# Replacements in a minibinder against a CBM20 domain

The target is the CBM20 domain of glucan 1,4-alpha-maltotetraohydrolase from Roseateles saccharophilus.

Target sequence: GGEGGLVNVNFRCDNGVTQMGDSVYAVGNVSQLGNWSPASAVRLTDTSSYPTWKGSIALPDGQNVEWKCLIRNEADATLVRQWQSGGNNQVQAAAGASTSGSF

Starting binder sequence: DIEDIILKILDGIMDFLNKLIDILQKIGSSIARAIIRFLNKIIQILHTLYDIVKRRKRRREAQ

In silico complex, binder last:
């Protein structure tokens, strides 16, 4: 363990149907998730169960995090295709914690 | 509760803007893309505002 450092949290976004050149990202209320800026959002790189997208993201241990699934263009971060609708996903960061949302 | 009402309104506005973005993407023009970028900046601001209102609600309920 770290000295109050970062822990890996497993993120999943379901129903992430994308066009070529777009990906699913996690965006949220901490700097590690871009402070709601799509350009600083974290791409979920595991597409082995497409259209489910998964990734591991380091978050401050114990931090309560709110986030949404986001579809945006990989090359042009200003071209956001879709935000997850409805309320925010929530997780308290802990080693091996999992959190999910859906489009 | 006034905070709950505000939070629901913010969610509704963000959902509406998200739907407008979907429509504009089907048009595909350079003007449509400029409007999409603007709408996404608004949605980002609205998420920040949502966080502020939710934090205020939590503080009020803790008193």
């Amino acid at each position: 363990g770290g000295e109050g450092g970062l822990v890996n949290v497993n993120f999943r976004c379901d129903n992430g149907v994308t066009q070529m050149g777009d990906s699913v990202y996690a965006v949220g209320n901490v700097s590690q998730l871009g402070n709601w800026s799509p350009a600083s959002a974290v791409r979920l790189t595991d597409t082995s169960s497409y259209p489910t997208w998964k990734g591991s993201i380091a978050l401050p241990d114990g931090q309560n995090v709110e986030w949404k699934c986001l579809i945006r263009n990989e090359a042009d971060a200003t071209l956001v295709r879709q935000w997850q609708s409805g309320g925010n996903n929530q997780v308290q960061a802990a080693a091996g914690a999992s959190t999910s949302g859906s489009f | 509760d006034i905070e709950d009402i505000i939070l629901k309104i913010l969610d509704g506005i963000m959902d509406f803007l998200n739907k407008l973005i979907d429509i504009l993407q089907k048009i595909g023009s350079s003007i449509a893309r400029a409007i999409i970028r603007f709408l996404n900046k608004i949605i980002q601001i609205l998420h920040t505002l949502y966080d502020i209102v939710k934090r205020r609600k939590r503080r009020r309920e803790a008193q």

Nothing here is measured; every structure and outcome is a computed prediction.

Step 1. We begin with p.Asp22Gln/p.Gln25Tyr in the binder's first helix. Binder Asp22 has no steady partner, while Gln25 lies against target Arg81 and hydrogen-bonds to it. The pair is predicted to be favorable for binding and becomes the parent sequence. Gln22 rests on target Gln82, and Tyr25 covers target Leu79, Val80 and Arg81 while hydrogen-bonding to target Asp22. The ring's broader coverage probably helps, though either replacement could contribute.

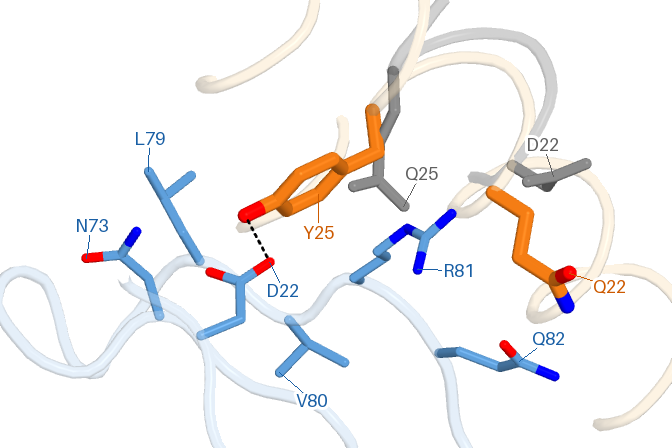
p.Asp22Gln/p.Gln25Tyr, with old side chains in gray, new ones in orange, and target residues including Asp22, Leu79, Arg81 and Gln82 in blue. Throughout, dashed lines are the polar contacts of just the one model drawn; the text counts only contacts that most of the models share.

Step 2. p.Tyr25Phe/p.His47Asn/p.Lys54Glu alters that tyrosine and two second-helix residues: His47, which touches target Trp36, Lys68 and Trp83, and Lys54, which pairs with target Glu66. With these replacements, the modelled binder holds the target far less firmly. Phe25 retains only target Arg81, Asn47 loses target Trp83, and Glu54 brings a like charge to target Glu66. Reduced packing and repulsion plausibly add up.

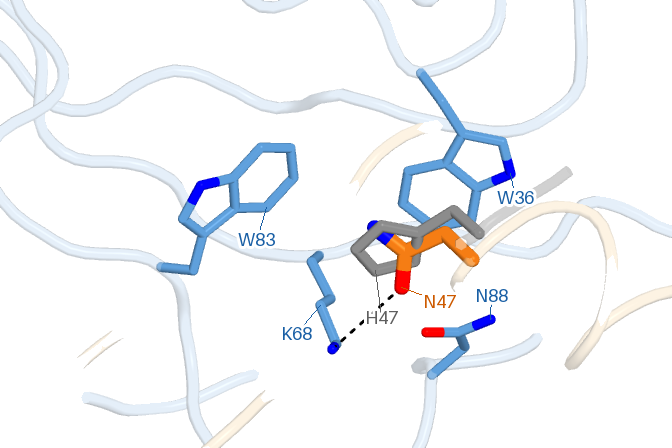
p.His47Asn beside target Trp36, Lys68 and Trp83.

Step 3. In p.Ile36Gln/p.Asn40His/p.Gln44Lys, the original Ile36 grazes target Val80, Asn40 sits on that valine and hydrogen-bonds to target Trp83, and Gln44 meets target Trp36 and Ser37. This variant is expected to show much weaker binding than the parent sequence. Gln36 and Lys44 keep their predecessors' contacts, but His40 reaches target Pro38 and gives up the Trp83 bond. The imidazole may be too bulky here, although its effect is not isolated.

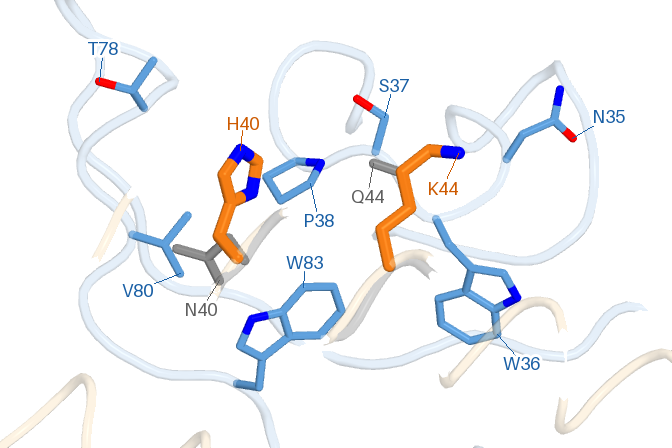
p.Asn40His/p.Gln44Lys with target Trp36, Ser37, Pro38, Val80 and Trp83.

Step 4. p.Asn40Trp/p.Gln44Leu again replaces the asparagine at target Val80 and Trp83 and the glutamine at target Trp36 and Ser37. The variant is predicted to lose a great deal of affinity. The binder can no longer be placed reliably, so its contacts cannot be interpreted. An indole at position 40 may simply prevent the helix from seating.

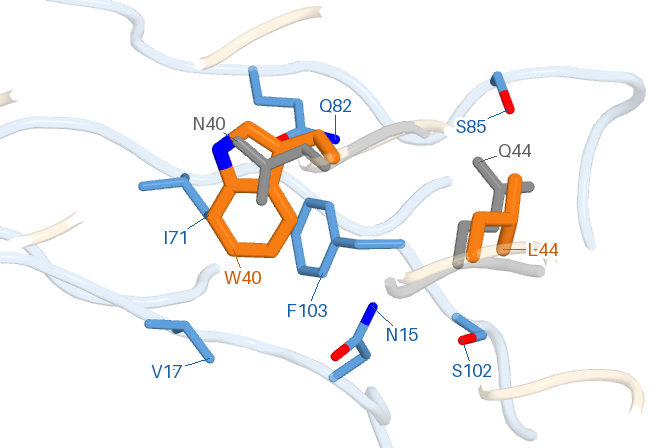
p.Asn40Trp/p.Gln44Leu, with the old binder superimposed on the new pose, near target Val17, Ile71, Gln82 and Phe103.

Step 5. Next comes p.Tyr50Arg/p.Ile52Ala. Binder Tyr50 only brushes target Glu66 and Asn88, and Ile52 has no regular contact. The pair is computed to be about neutral for binding, and the parent sequence stays. Arg50 forms a salt bridge with target Glu66, while binder His47 loses its hydrogen bond to target Lys68, perhaps offsetting the gain.

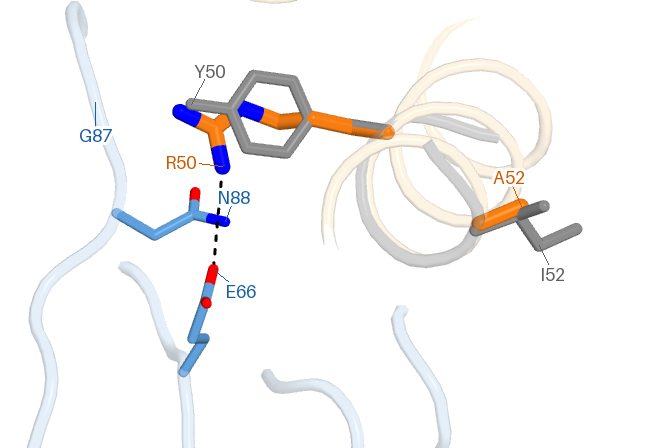
p.Tyr50Arg/p.Ile52Ala with target Glu66, Gly87 and Asn88.

Step 6. p.Ile36Gln/p.Asn40His changes the isoleucine near target Val80 and the asparagine bonded to target Trp83, leaving binder Gln44 alone. With this pair, the binder is predicted to hold the target far less firmly, so the drop in step 3 does not require Lys44. Both new side chains hydrogen-bond to the target backbone, yet binder Tyr25 leaves target Leu79 and binder Arg37 loses its salt bridge to target Asp76. The new bonds seem to come at the expense of the surrounding fit.

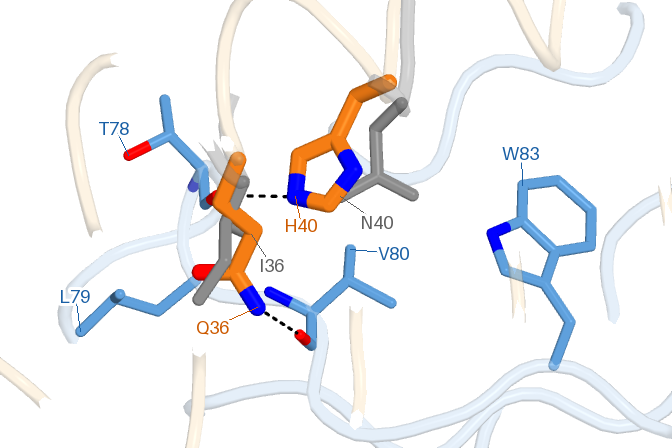
p.Ile36Gln/p.Asn40His alongside target Thr78, Leu79, Val80 and Trp83.

Step 7. p.Asn40Thr/p.Thr48Lys exchanges the same asparagine and a threonine that skims target Trp36. The variant is expected to show slightly stronger binding than the parent sequence, and both replacements are carried forward. Thr40 nestles against target Pro38 and Val80 without the Trp83 bond, while Lys48 stays peripheral. Binder Ile21 and Ile36 now also settle on target Val80, suggesting a snugger fit around it.

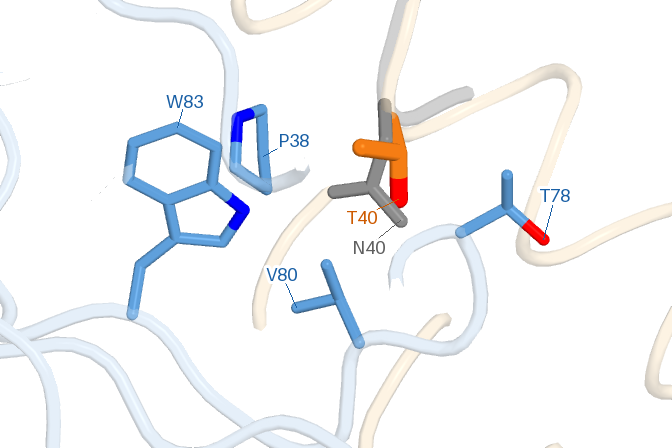
p.Asn40Thr among target Pro38, Thr78, Val80 and Trp83.

Step 8. p.Arg37His/p.Arg58Tyr removes two arginines. Arg37 pairs with target Asp76 and hydrogen-bonds to target Thr78, and Arg58 pairs with target Glu66. The variant is predicted to lose affinity. His37 merely rests on the threonine, and Tyr58 hardly reaches the target. Losing both salt bridges is the likely cost, though their shares cannot be separated.

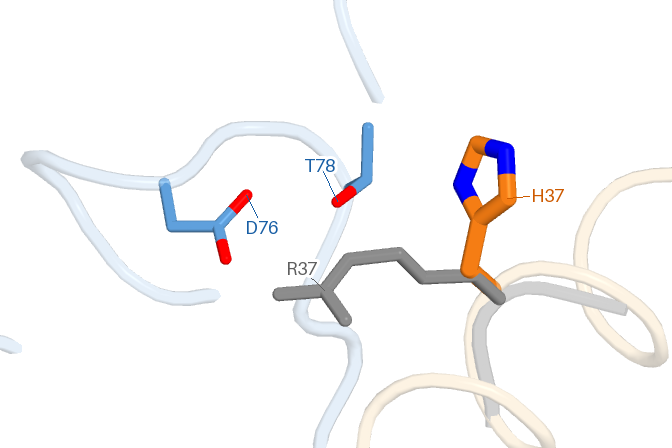
p.Arg37His next to target Asp76 and Thr78.

Step 9. In p.Ile21Met/p.Thr40Asn, the outgoing Ile21 contacts target Val80 and Arg81, and Thr40 contacts target Pro38 and Val80. The combination is modelled as roughly neutral for binding and is not kept. Met21 holds on to the valine and Asn40 recovers the bond to target Trp83, but binder Ile36 loses its packing. A hydrogen bond and closer nonpolar contact may be a nearly even trade here.

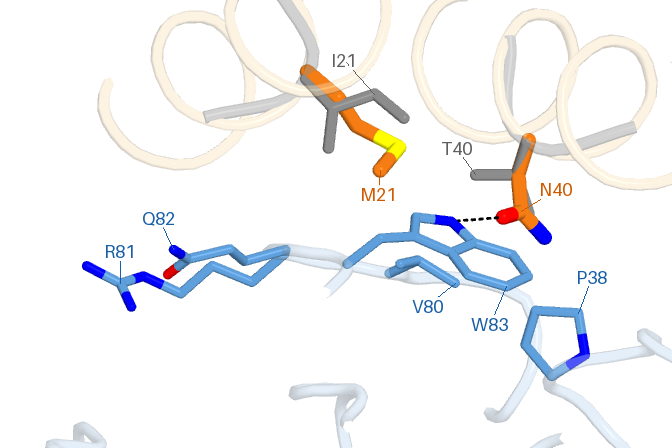
p.Ile21Met/p.Thr40Asn with target Pro38, Val80, Arg81 and Trp83.

Step 10. p.Leu20Ile/p.Thr40Ser changes a leucine without steady target contact and trims a methyl from the threonine on target Pro38 and Val80. With these replacements, the modelled binder holds the target about as firmly, and the parent sequence stands. Ile20 finds no partner and Ser40 only grazes the valine. Staying compact may therefore matter more at position 40 than any particular contact.

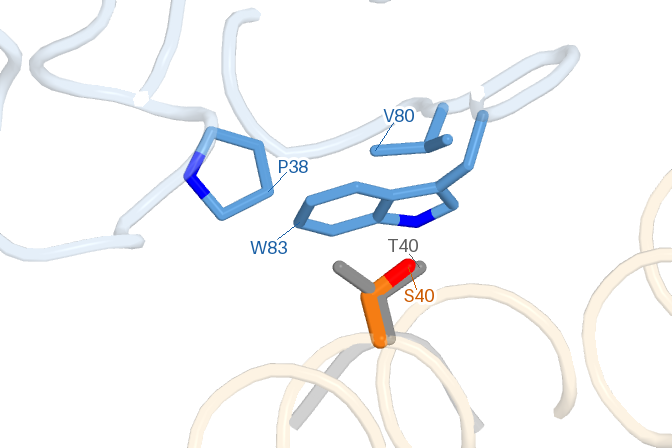
p.Thr40Ser near target Pro38, Val80 and Trp83.

Step 11. p.Tyr25Glu/p.Ile43Tyr replaces the ring spanning target Leu79 to Arg81 and the isoleucine on target Trp83. This variant is expected to bind more weakly than the parent sequence. Tyr43 keeps the tryptophan contact and adds a hydrogen bond to target Lys68, but Glu25 retains only target Arg81, and binder Ile21 and Ile36 lose packing. The missing ring and its bond to target Asp22 are a plausible cause, although Tyr43 may share the blame.

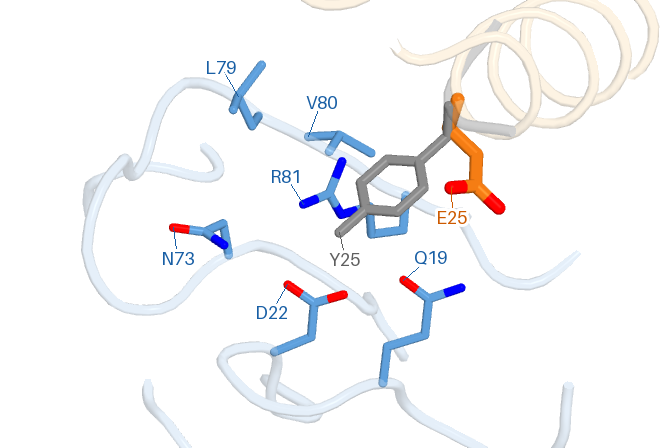
p.Tyr25Glu facing target Asp22, Leu79, Val80 and Arg81.

Step 12. Of the residues replaced in p.Arg33Lys/p.Ile52Ala/p.Arg55Glu, only Arg33 steadily touches the target, at Leu79. The variant is predicted to keep about the affinity of the parent sequence and is not adopted. Lys33 lies on the same leucine, presumably through its similar aliphatic stem, while Ala52 and Glu55 remain without partners.

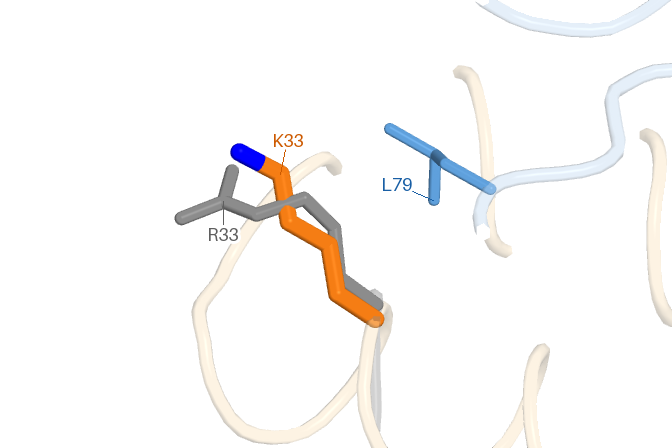
p.Arg33Lys against target Leu79.

Step 13. p.Ile21Glu/p.Lys54Leu swaps the isoleucine on target Val80 and Arg81 and the lysine paired with target Glu66. The pair is computed to be about neutral for binding, leaving the parent sequence unchanged. Glu21 still touches the valine and hydrogen-bonds to target Trp83, while Leu54 forfeits the salt bridge. Either the new bond compensates or that bridge matters little.

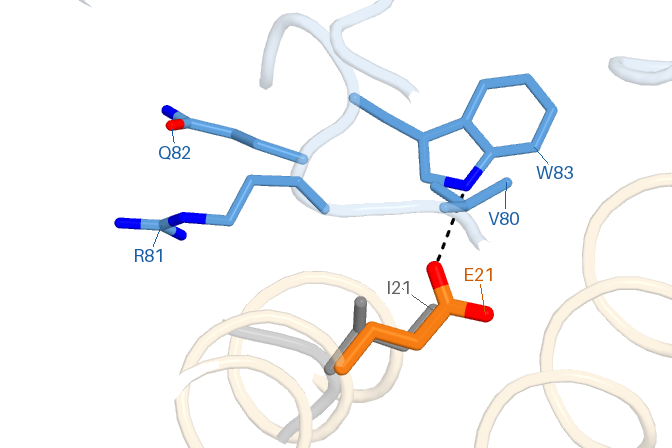
p.Ile21Glu beside target Val80, Arg81, Gln82 and Trp83.

Step 14. p.Leu7Ile/p.Arg33Lys/p.Tyr50Arg involves a leucine with no steady partner, the arginine on target Leu79, and the tyrosine brushing target Glu66 and Asn88. With these replacements, the binder is predicted to hold the target slightly more firmly, and this becomes the parent sequence. Ile7 and Lys33 add no contacts, but Arg50 bridges to target Glu66, this time with binder His47 still bonded to target Lys68. The bridge may explain the small gain, though Arg50 brought no clear benefit in the setting of step 5.

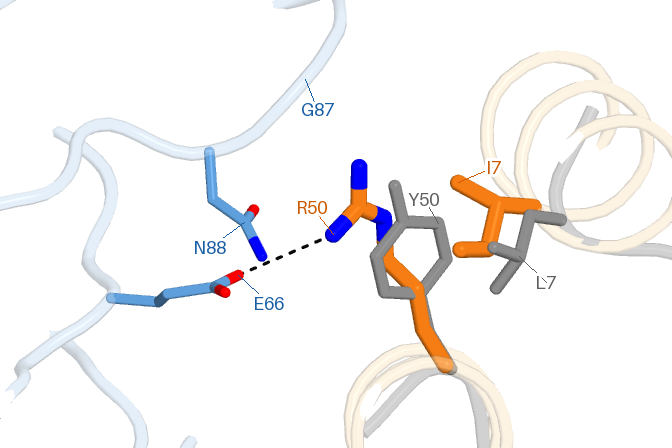
p.Leu7Ile/p.Tyr50Arg with target Glu66, Gly87 and Asn88.

Step 15. In p.Tyr25Phe/p.Arg37Lys/p.Lys54Glu, the original Tyr25 bonds to target Asp22, Arg37 to target Asp76 and Thr78, and Lys54 to target Glu66. The variant is expected to show slightly weaker binding than the parent sequence. All those polar links disappear: Phe25 lies on target Gln19 and Arg81, Lys37 rests on target Thr78, and Glu54 faces a like charge. The penalty may be milder than in step 2 because binder His47 remains, or because binder Arg50 tempers the repulsion.

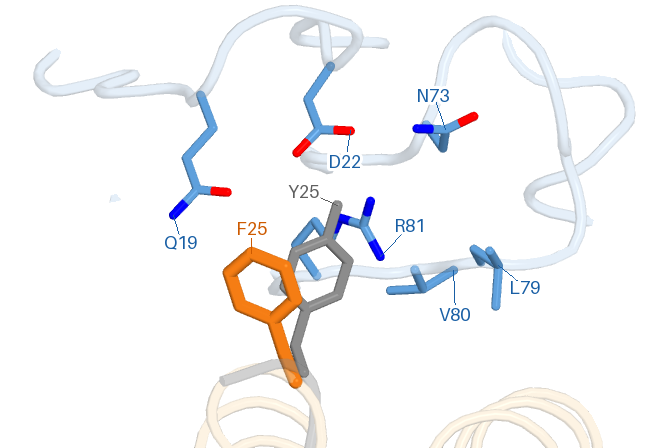
p.Tyr25Phe among target Gln19, Asp22, Leu79, Val80 and Arg81.

The best design is that of step 14, which carries p.Leu7Ile/p.Asp22Gln/p.Gln25Tyr/p.Arg33Lys/p.Asn40Thr/p.Thr48Lys/p.Tyr50Arg. It is predicted to bind far better than the start, through a confidently modelled interface.

Final binder sequence: DIEDIIIKILDGIMDFLNKLIQILYKIGSSIAKAIIRFLTKIIQILHKLRDIVKRRKRRREAQ

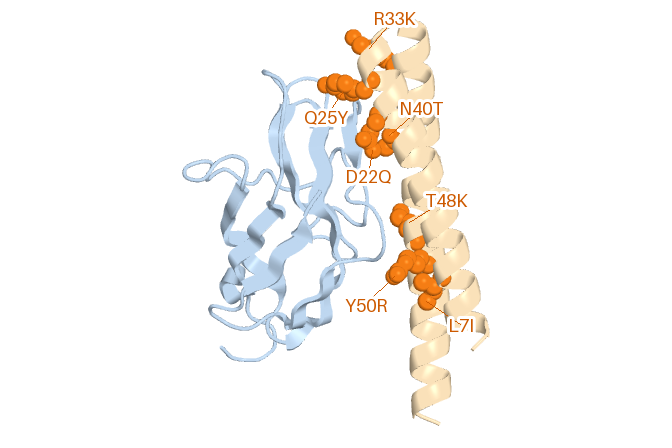
The whole final complex, with the target pale blue, the binder pale orange, and side chains that differ from the start as orange spheres.

The predictions favor a binder that closely covers target Leu79 to Trp83. On the first helix, that means tyrosine at 25, offering both a ring and a hydroxyl, accompanied by Gln22. Position 21 appears more tolerant, and binder Asp15 and Asn18, never varied, hydrogen-bond to the target backbone. On the second helix, they favor a compact threonine, serine or asparagine at 40, isoleucines at 36 and 43, and histidine at 47 against target Trp36 and Trp83. Positive charge suits the flanks, with Arg37 facing target Asp76 and basic residues at 50, 54 and 58 around target Glu66.

The predictions argue against bulky rings at binder position 40, phenylalanine or glutamate at 25, an acid at 54, and giving up Ile36, Arg37 or His47. Each of these preferences is inferred from replacements made in combination.